# Changes to a nanobody against an MmcQ/YjbR family protein

The target was an MmcQ/YjbR family DNA-binding protein from a Gemmatimonadota bacterium.

Target sequence: MPPSALTHDDVRRLARAFPEVHEGAHMGHADLRVRDKIFASLPDDPAVVSMKIAPVNLDVLVRSDPETFRDVWGGRWVEVRLASVTRDTLRDLLEDAWRMTAPASLVNATRSDTPSVAATSERSLSH

Starting nanobody, numbered sequentially: QVQLQESGGGLVQAGGSLRLSCTYSGQNARYADLGWFRQAPGKERETVATILRIGGITQYADAVKGRFTISRDNAKDTVYLEMNSLKPEDTAVYYCASWQYIGGGRYEINWGQGTQVTVSS

Predicted starting complex, target first:
Amino acid sequence: MPPSALTHDDVRRLARAFPEVHEGAHMGHADLRVRDKIFASLPDDPAVVSMKIAPVNLDVLVRSDPETFRDVWGGRWVEVRLASVTRDTLRDLLEDAWRMTAPASLVNATRSDTPSVAATSERSLSH
Amino acid sequence: QVQLQESGGGLVQAGGSLRLSCTYSGQNARYADLGWFRQAPGKERETVATILRIGGITQYADAVKGRFTISRDNAKDTVYLEMNSLKPEDTAVYYCASWQYIGGGRYEINWGQGTQVTVSS
Repeated sequence: MPPSALTHDDVRRLARAFPEVHEGAHMGHADLRVRDKIFASLPDDPAVVSMKIAPVNLDVLVRSDPETFRDVWGGRWVEVRLASVTRDTLRDLLEDAWRMTAPASLVNATRSDTPSVAATSERSLSH
Repeated sequence: QVQLQESGGGLVQAGGSLRLSCTYSGQNARYADLGWFRQAPGKERETVATILRIGGITQYADAVKGRFTISRDNAKDTVYLEMNSLKPEDTAVYYCASWQYIGGGRYEINWGQGTQVTVSS
């Protein structure tokens, strides 16, 4: 069976697998939230969804597949075309947006381990 | 916290090949982006290759493009660096690293202990 395009209902179903996700509205558009903070937006155009992303990952995705991933929201949100994204990639993007947005206590409750001290972490490029 | 352990370093002649391995563990490890970094004596640590969890997308430093390949096997909790056509300038301690969201908008970065790669002429 050829895959059907993913829909906003598919986005909702995937996101609800994460703890404490609920739907809200912002500026007349549905959105998905954790602890009342928005991590994904469901605009009137049913062909796309937007979600929070780290800027470096956005840059990588846009360069790798500009027909699927677009930077149209100032580098902090990725716009994803549902007709061309895989379900696994969509799930992973939503999960990262949720993990970025949820409080550390909630993220740790789903994973259980003690995080390292964030003030001593350096992103990737130096010791 | 993600724990990282490198292996596979050693001495190799120029033009040769090596495969580095890094096992990663911890309950958040499957959410991590992963990468290989290196530090030659007297130089700053530099990025060699990265692999994103999302889409498995890879990036490489210019100096290693076409010679090195990063790959990830979540079933074995291992990230690899296949190094071909090695040059003496590839001599360095190679480090595995992970980074992932830990909530509240923060990244956590974890480093392995490093493995020495020495390329003789």

All structures and binding outcomes here were computed, not measured.

## Glycine 105 to alanine

The binder's Gly105, in CDR3, shared a backbone hydrogen bond with target Met100. Changing it to alanine left predicted binding about the same, so the starting design remained the running best. The bond survived a shift in pose, suggesting that the added methyl group was tolerated.

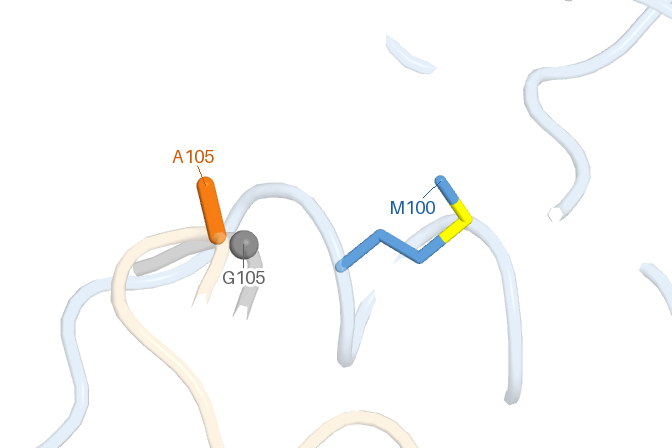
Glycine 105 (gray) to alanine (orange), with target Met100 (blue). The close-ups each come from a single predicted structure, whose polar contacts are dashed; the discussion ignores those that don't recur across predictions.

## Aspartate 33 to asparagine, isoleucine 102 to valine

Binder Asp33 grazed target Asn57, and binder Ile102 grazed target Ala104 and Val107. Once asparagine and valine were introduced, the design became a tighter predicted binder and the running best. Both new residues stayed peripheral, but the pose shifted and binder Tyr107 settled against target Val56, so the benefit may have been indirect.

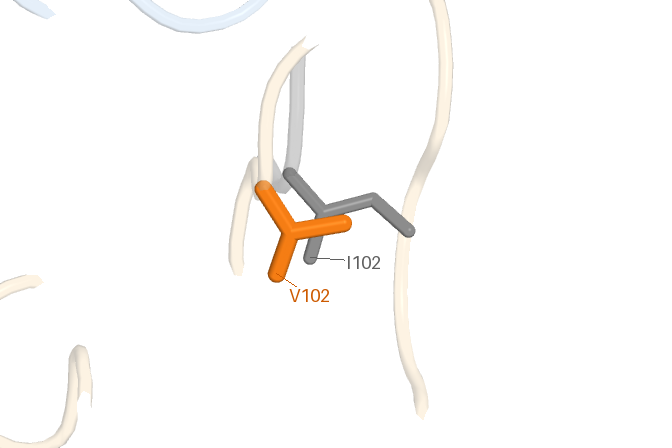
Isoleucine 102 to valine, with the old binder superimposed on the new pose and no target residue near enough to draw.

## Leucine 52 to methionine, glycine 103 to tyrosine

Binder Leu52 rested on target Val60, while binder Gly103 bonded backbone to backbone with target Arg99. When methionine and tyrosine entered the running best, predicted binding weakened, and neither was kept. Met52 additionally reached target Asn57 and Leu61, and Tyr103 met target Ala104. However, the backbone bond disappeared and binder Tyr101 lost contacts, which may have outweighed the added packing.

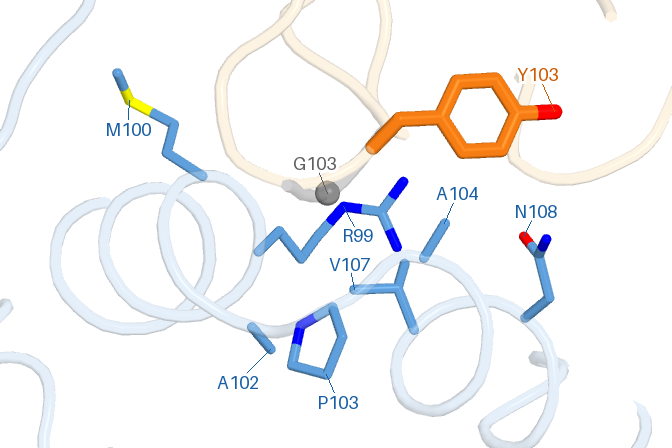
Glycine 103 to tyrosine, with target residues including Arg99, Met100 and Ala104.

## Glutamine 27 to tyrosine, arginine 106 to asparagine

Binder Gln27, in CDR1, lay against target Asn108, and binder Arg106 brushed target Met100. Tyrosine and asparagine made for a better predicted binder, and both were carried forward. Tyr27 hydrogen-bonded to target Asn108 and extended its packing to Arg111, while binder Asn106 remained marginal. The ring's reach may have helped, although neither change was tested alone.

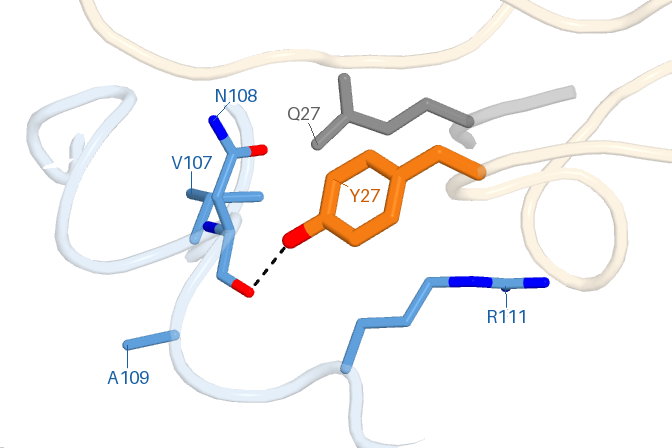
Glutamine 27 to tyrosine, with target Val107, Asn108, Ala109 and Arg111.

## Arginine 53 to phenylalanine

Binder Arg53, in CDR2, formed salt bridges with target Glu95 and Asp96 and bonded to the backbone of Asp92. Phenylalanine here left predicted binding essentially unchanged and was not kept. The ring lay against target Asp92, which gained a hydrogen bond from the backbone of binder Gly55. Such contacts perhaps offset the lost salt bridges.

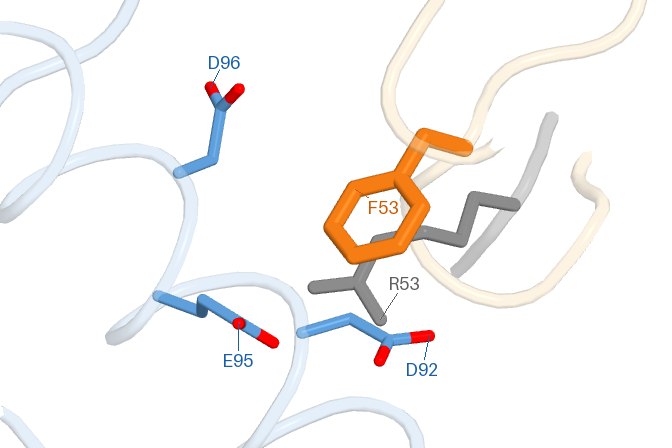
Arginine 53 to phenylalanine, with target Asp92, Glu95 and Asp96.

## Tyrosine 27 to histidine, arginine 53 to tyrosine

Binder Tyr27 contacted target Asn108 and Arg111, while binder Arg53 engaged the target's acidic Asp92, Glu95 and Asp96. With histidine and tyrosine introduced, the design became a far weaker predicted binder and was dropped. His27 kept only a bond to target Asn108's backbone, and Tyr53 replaced salt bridges with hydrogen bonds. Since phenylalanine had been tolerated at 53, lost packing at 27 was a plausible but unproven cause.

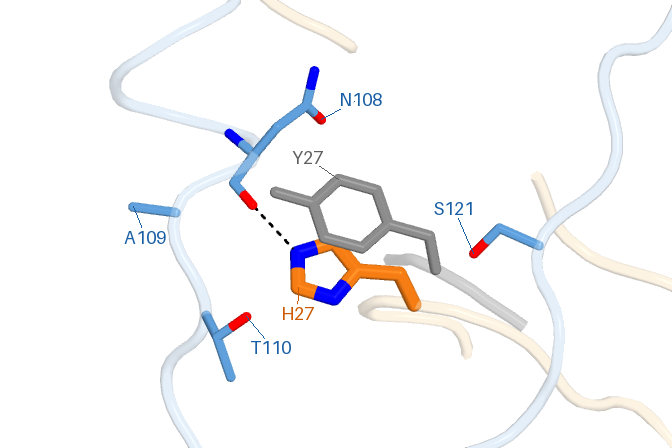
Tyrosine 27 to histidine, with the old binder superimposed on the new pose, and target Asn108, Ala109, Thr110 and Ser121.

## Arginine 30 to tyrosine, glutamine 100 to glutamate, tyrosine 101 to glutamate

Binder Arg30 and Gln100 had no consistent partners, whereas Tyr101 contacted target Ala54, Asn57, Asp96, Arg99 and Met100. When the tyrosine and both glutamates were introduced, predicted binding improved, giving a new running best.

Glu100 formed a salt bridge with target Arg99, and Tyr30 skimmed target Asp92 and Glu95. Glu101 retained some packing but put its negative charge near target Asp96. The salt bridge may have outweighed that repulsion, though the individual contributions could not be separated.

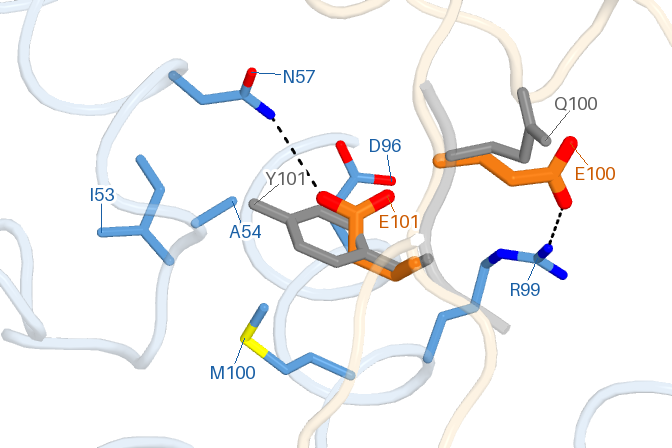
Tyrosine 101 and glutamine 100 to glutamate, with target residues including Asn57, Asp96, Arg99 and Met100.

## Tyrosine 31 to serine, isoleucine 57 to valine

Binder Tyr31 hydrogen-bonded to target Glu95 and lay against it and Arg99; binder Ile57 touched target Leu61. Serine and valine made for a far worse predicted binder and were discarded. Val57 still reached target Leu61, but Ser31 held no lasting contact, pointing to the missing tyrosine as the likelier cause.

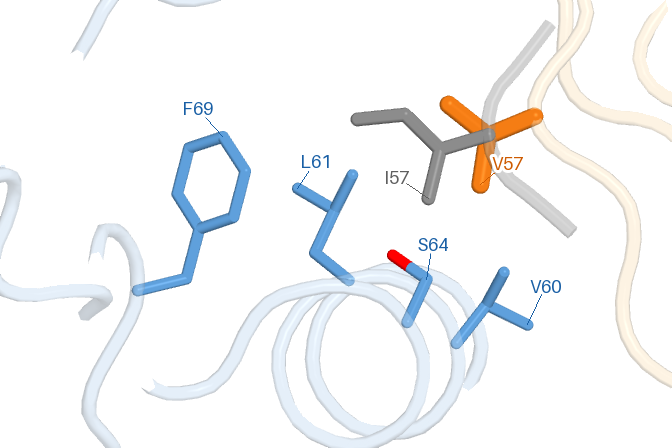
Isoleucine 57 to valine, with target Val60, Leu61, Ser64 and Phe69.

## Tyrosine 30 to tryptophan, leucine 52 to isoleucine

Binder Tyr30 lightly touched target Asp92 and Glu95, while binder Leu52 sat against target Asn57, Val60 and Leu61. Tryptophan and isoleucine left predicted binding much as it was, and the running best stood. Trp30 found no stable partner, and Ile52 kept leucine's contacts, suggesting that either aliphatic shape suited this largely hydrophobic patch.

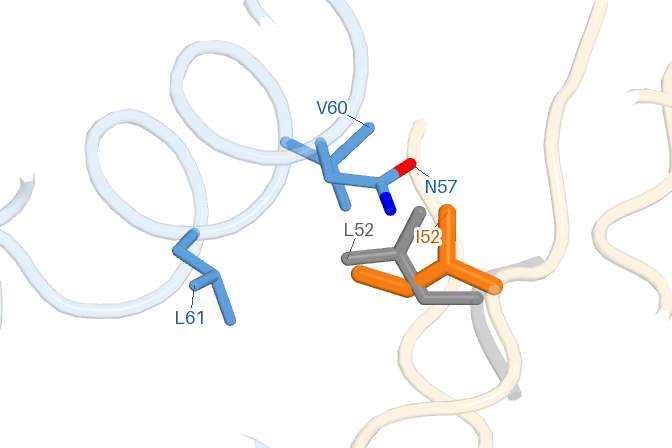
Leucine 52 to isoleucine, with target Asn57, Val60 and Leu61.

## Tyrosine 31 to arginine, glutamate 101 to aspartate

Binder Tyr31 lay across target Glu95 and Arg99, and binder Glu101 against target Asp96, Arg99 and Met100. Once arginine and aspartate were introduced, the design became a weaker predicted binder and was set aside.

Arg31 gained salt bridges to target Glu95 and Asp96 but brought positive charge beside Arg99. The shorter Asp101 scarcely reached the target, and binder Glu100 and Gly103 lost their bonds to target Arg99. Disruption around that arginine probably cost more than the new bridges supplied.

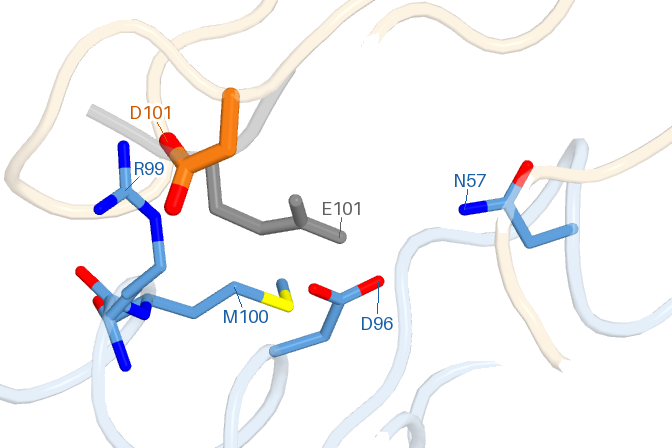
Glutamate 101 to aspartate, with target Asn57, Asp96, Arg99 and Met100.

## Tyrosine 31 to methionine, threonine 50 to tyrosine, glycine 103 to glutamine

Binder Tyr31 and Gly103 both engaged target Arg99, while binder Thr50 grazed target Val60. When these three changes entered the running best, predicted binding weakened greatly, and none was retained. No reliable pose emerged, so contacts could not explain the result.

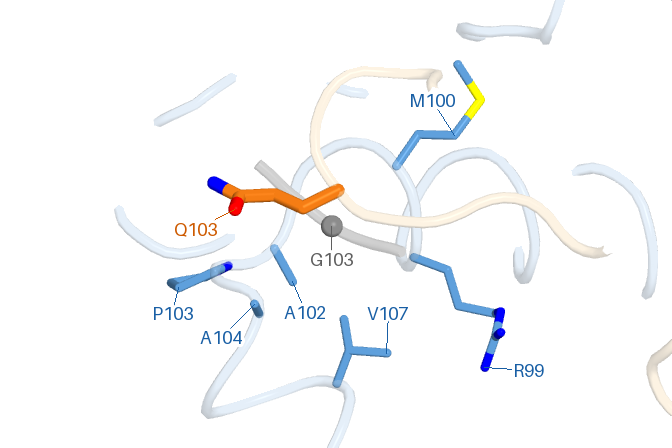
Glycine 103 to glutamine, with target residues including Arg99, Met100 and Ala102.

## Tryptophan 99 to isoleucine

Binder Trp99, in CDR3, leaned on target Val56 and hydrogen-bonded to Asn57. Isoleucine made for a far worse predicted binder and was rejected. Ile99 maintained no target contact, and the pose shifted. The smaller side chain evidently lacked the indole's reach, and it had no hydrogen-bond donor.

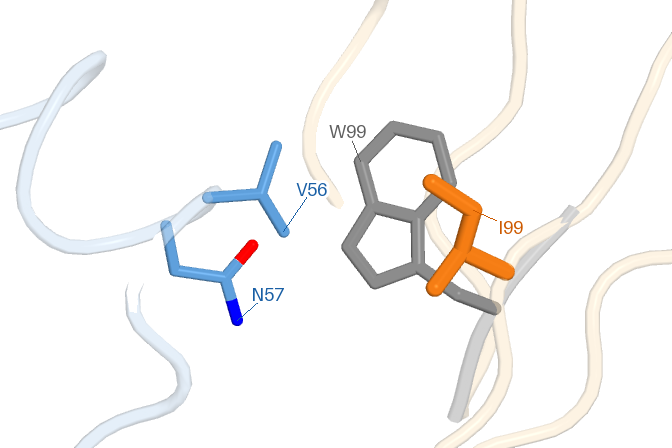
Tryptophan 99 to isoleucine, with target Val56 and Asn57.

## Glycine 103 to alanine, tyrosine 107 to aspartate

Binder Gly103 bonded to target Arg99's backbone, and binder Tyr107 rested on target Ala54. Alanine and aspartate sharply weakened predicted binding and were not kept. Ala103 preserved its bond, but Asp107 hardly reached target Ala54, and binder Gly104 lost its backbone bond to target Ala102. Lost aromatic packing, a disturbed loop or both could have been responsible.

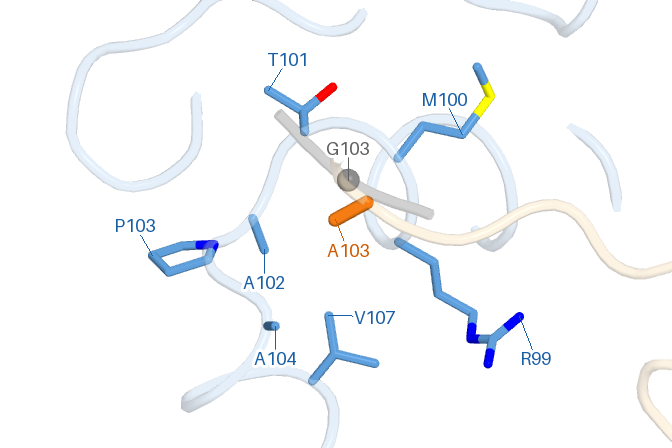
Glycine 103 to alanine, with target residues including Arg99, Met100 and Ala102.

## Tyrosine 31 to tryptophan, arginine 53 to histidine, glycine 104 to phenylalanine

Binder Tyr31 bonded to target Glu95, Arg53 to the target's acidic patch, and Gly104 to the backbones of target Met100 and Ala102. With all three replaced, the design became a weaker predicted binder, and the running best stood.

Trp31 kept its packing without the hydrogen bond, His53 bonded only to target Asp96, and Phe104 only to target Met100. Binder Glu100 also lost its salt bridge. These polar losses may have added up.

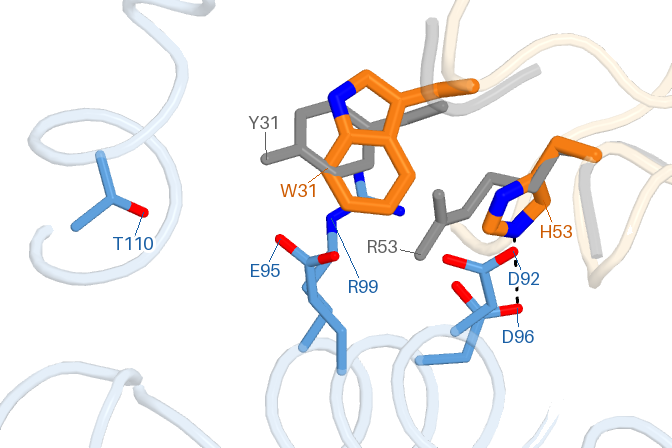
Tyrosine 31 to tryptophan and arginine 53 to histidine, with target residues including Asp92, Glu95, Asp96 and Arg99.

## Tryptophan 99 to tyrosine

Binder Trp99 contacted target Val56 and Asn57. When tyrosine took its place in the running best, predicted binding fell steeply, so tryptophan stayed. Like isoleucine, Tyr99 made no persistent contact. An aromatic ring alone seemed insufficient, implying that the indole's size and donor placement mattered.

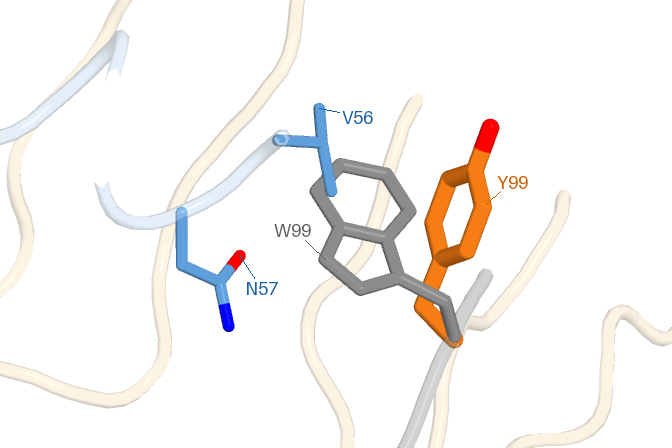
Tryptophan 99 to tyrosine, with target Val56 and Asn57.

## Isoleucine 54 to tyrosine

Binder Ile54, in CDR2, nestled against target Thr89, Asp92, Leu93 and Asp96. Tyrosine made for a better predicted binder and was kept. Tyr54 gave up target Thr89 but reached Asn57 and Leu61, hydrogen-bonding to both Asn57 and Asp96. It thus spanned two target helices, its ring probably suiting the leucines and its hydroxyl their polar neighbors.

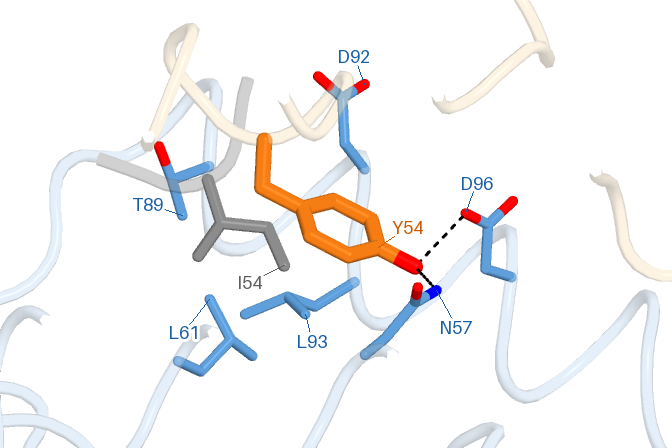
Isoleucine 54 to tyrosine, with target Asn57, Leu61, Thr89, Asp92, Leu93 and Asp96.

## The resulting design and the target's preferences

The overall best design carried Tyr27, Tyr30, Asn33, Tyr54, Glu100, Glu101, Val102 and Asn106, and was predicted to bind far better than the starting nanobody.

Final sequence: QVQLQESGGGLVQAGGSLRLSCTYSGYNAYYANLGWFRQAPGKERETVATILRYGGITQYADAVKGRFTISRDNAKDTVYLEMNSLKPEDTAVYYCASWEEVGGGNYEINWGQGTQVTVSS

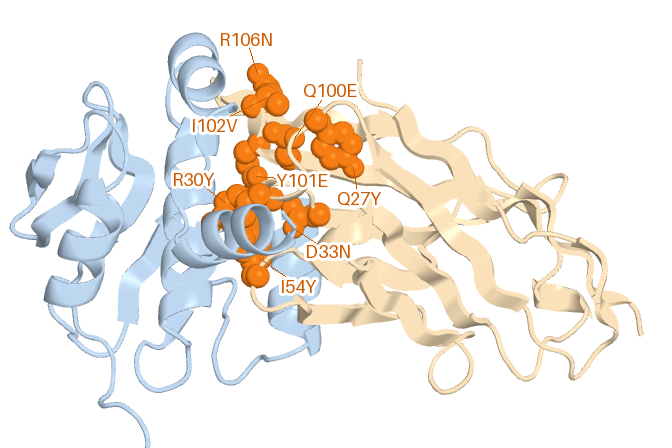
The final complex, with the target pale blue, the binder pale orange and the changed side chains as orange spheres.

The predictions most clearly favored two binder residues tested through single changes: tryptophan at 99, against target Val56 and Asn57, and tyrosine at 54, between the helices. Both combined broad packing with hydrogen bonding.

Combined changes gave less certain support to binder Tyr31 across target Glu95 and Arg99, binder glutamates at 100 and 101 near that arginine, and binder Tyr107 against target Ala54. Binder position 52 accepted leucine or isoleucine, and Arg53 complemented the acidic patch, although phenylalanine did about as well. Binder Tyr27 arrived with an improvement but was not among the final contacts.

The predictions also favored retaining binder Gly103 and Gly104, whose backbones paired with the target's, while position 105 tolerated alanine. They argued against replacing binder Trp99 and, more tentatively, against replacing Tyr31, shortening Glu101, putting aspartate at 107 or placing positive charge beside target Arg99.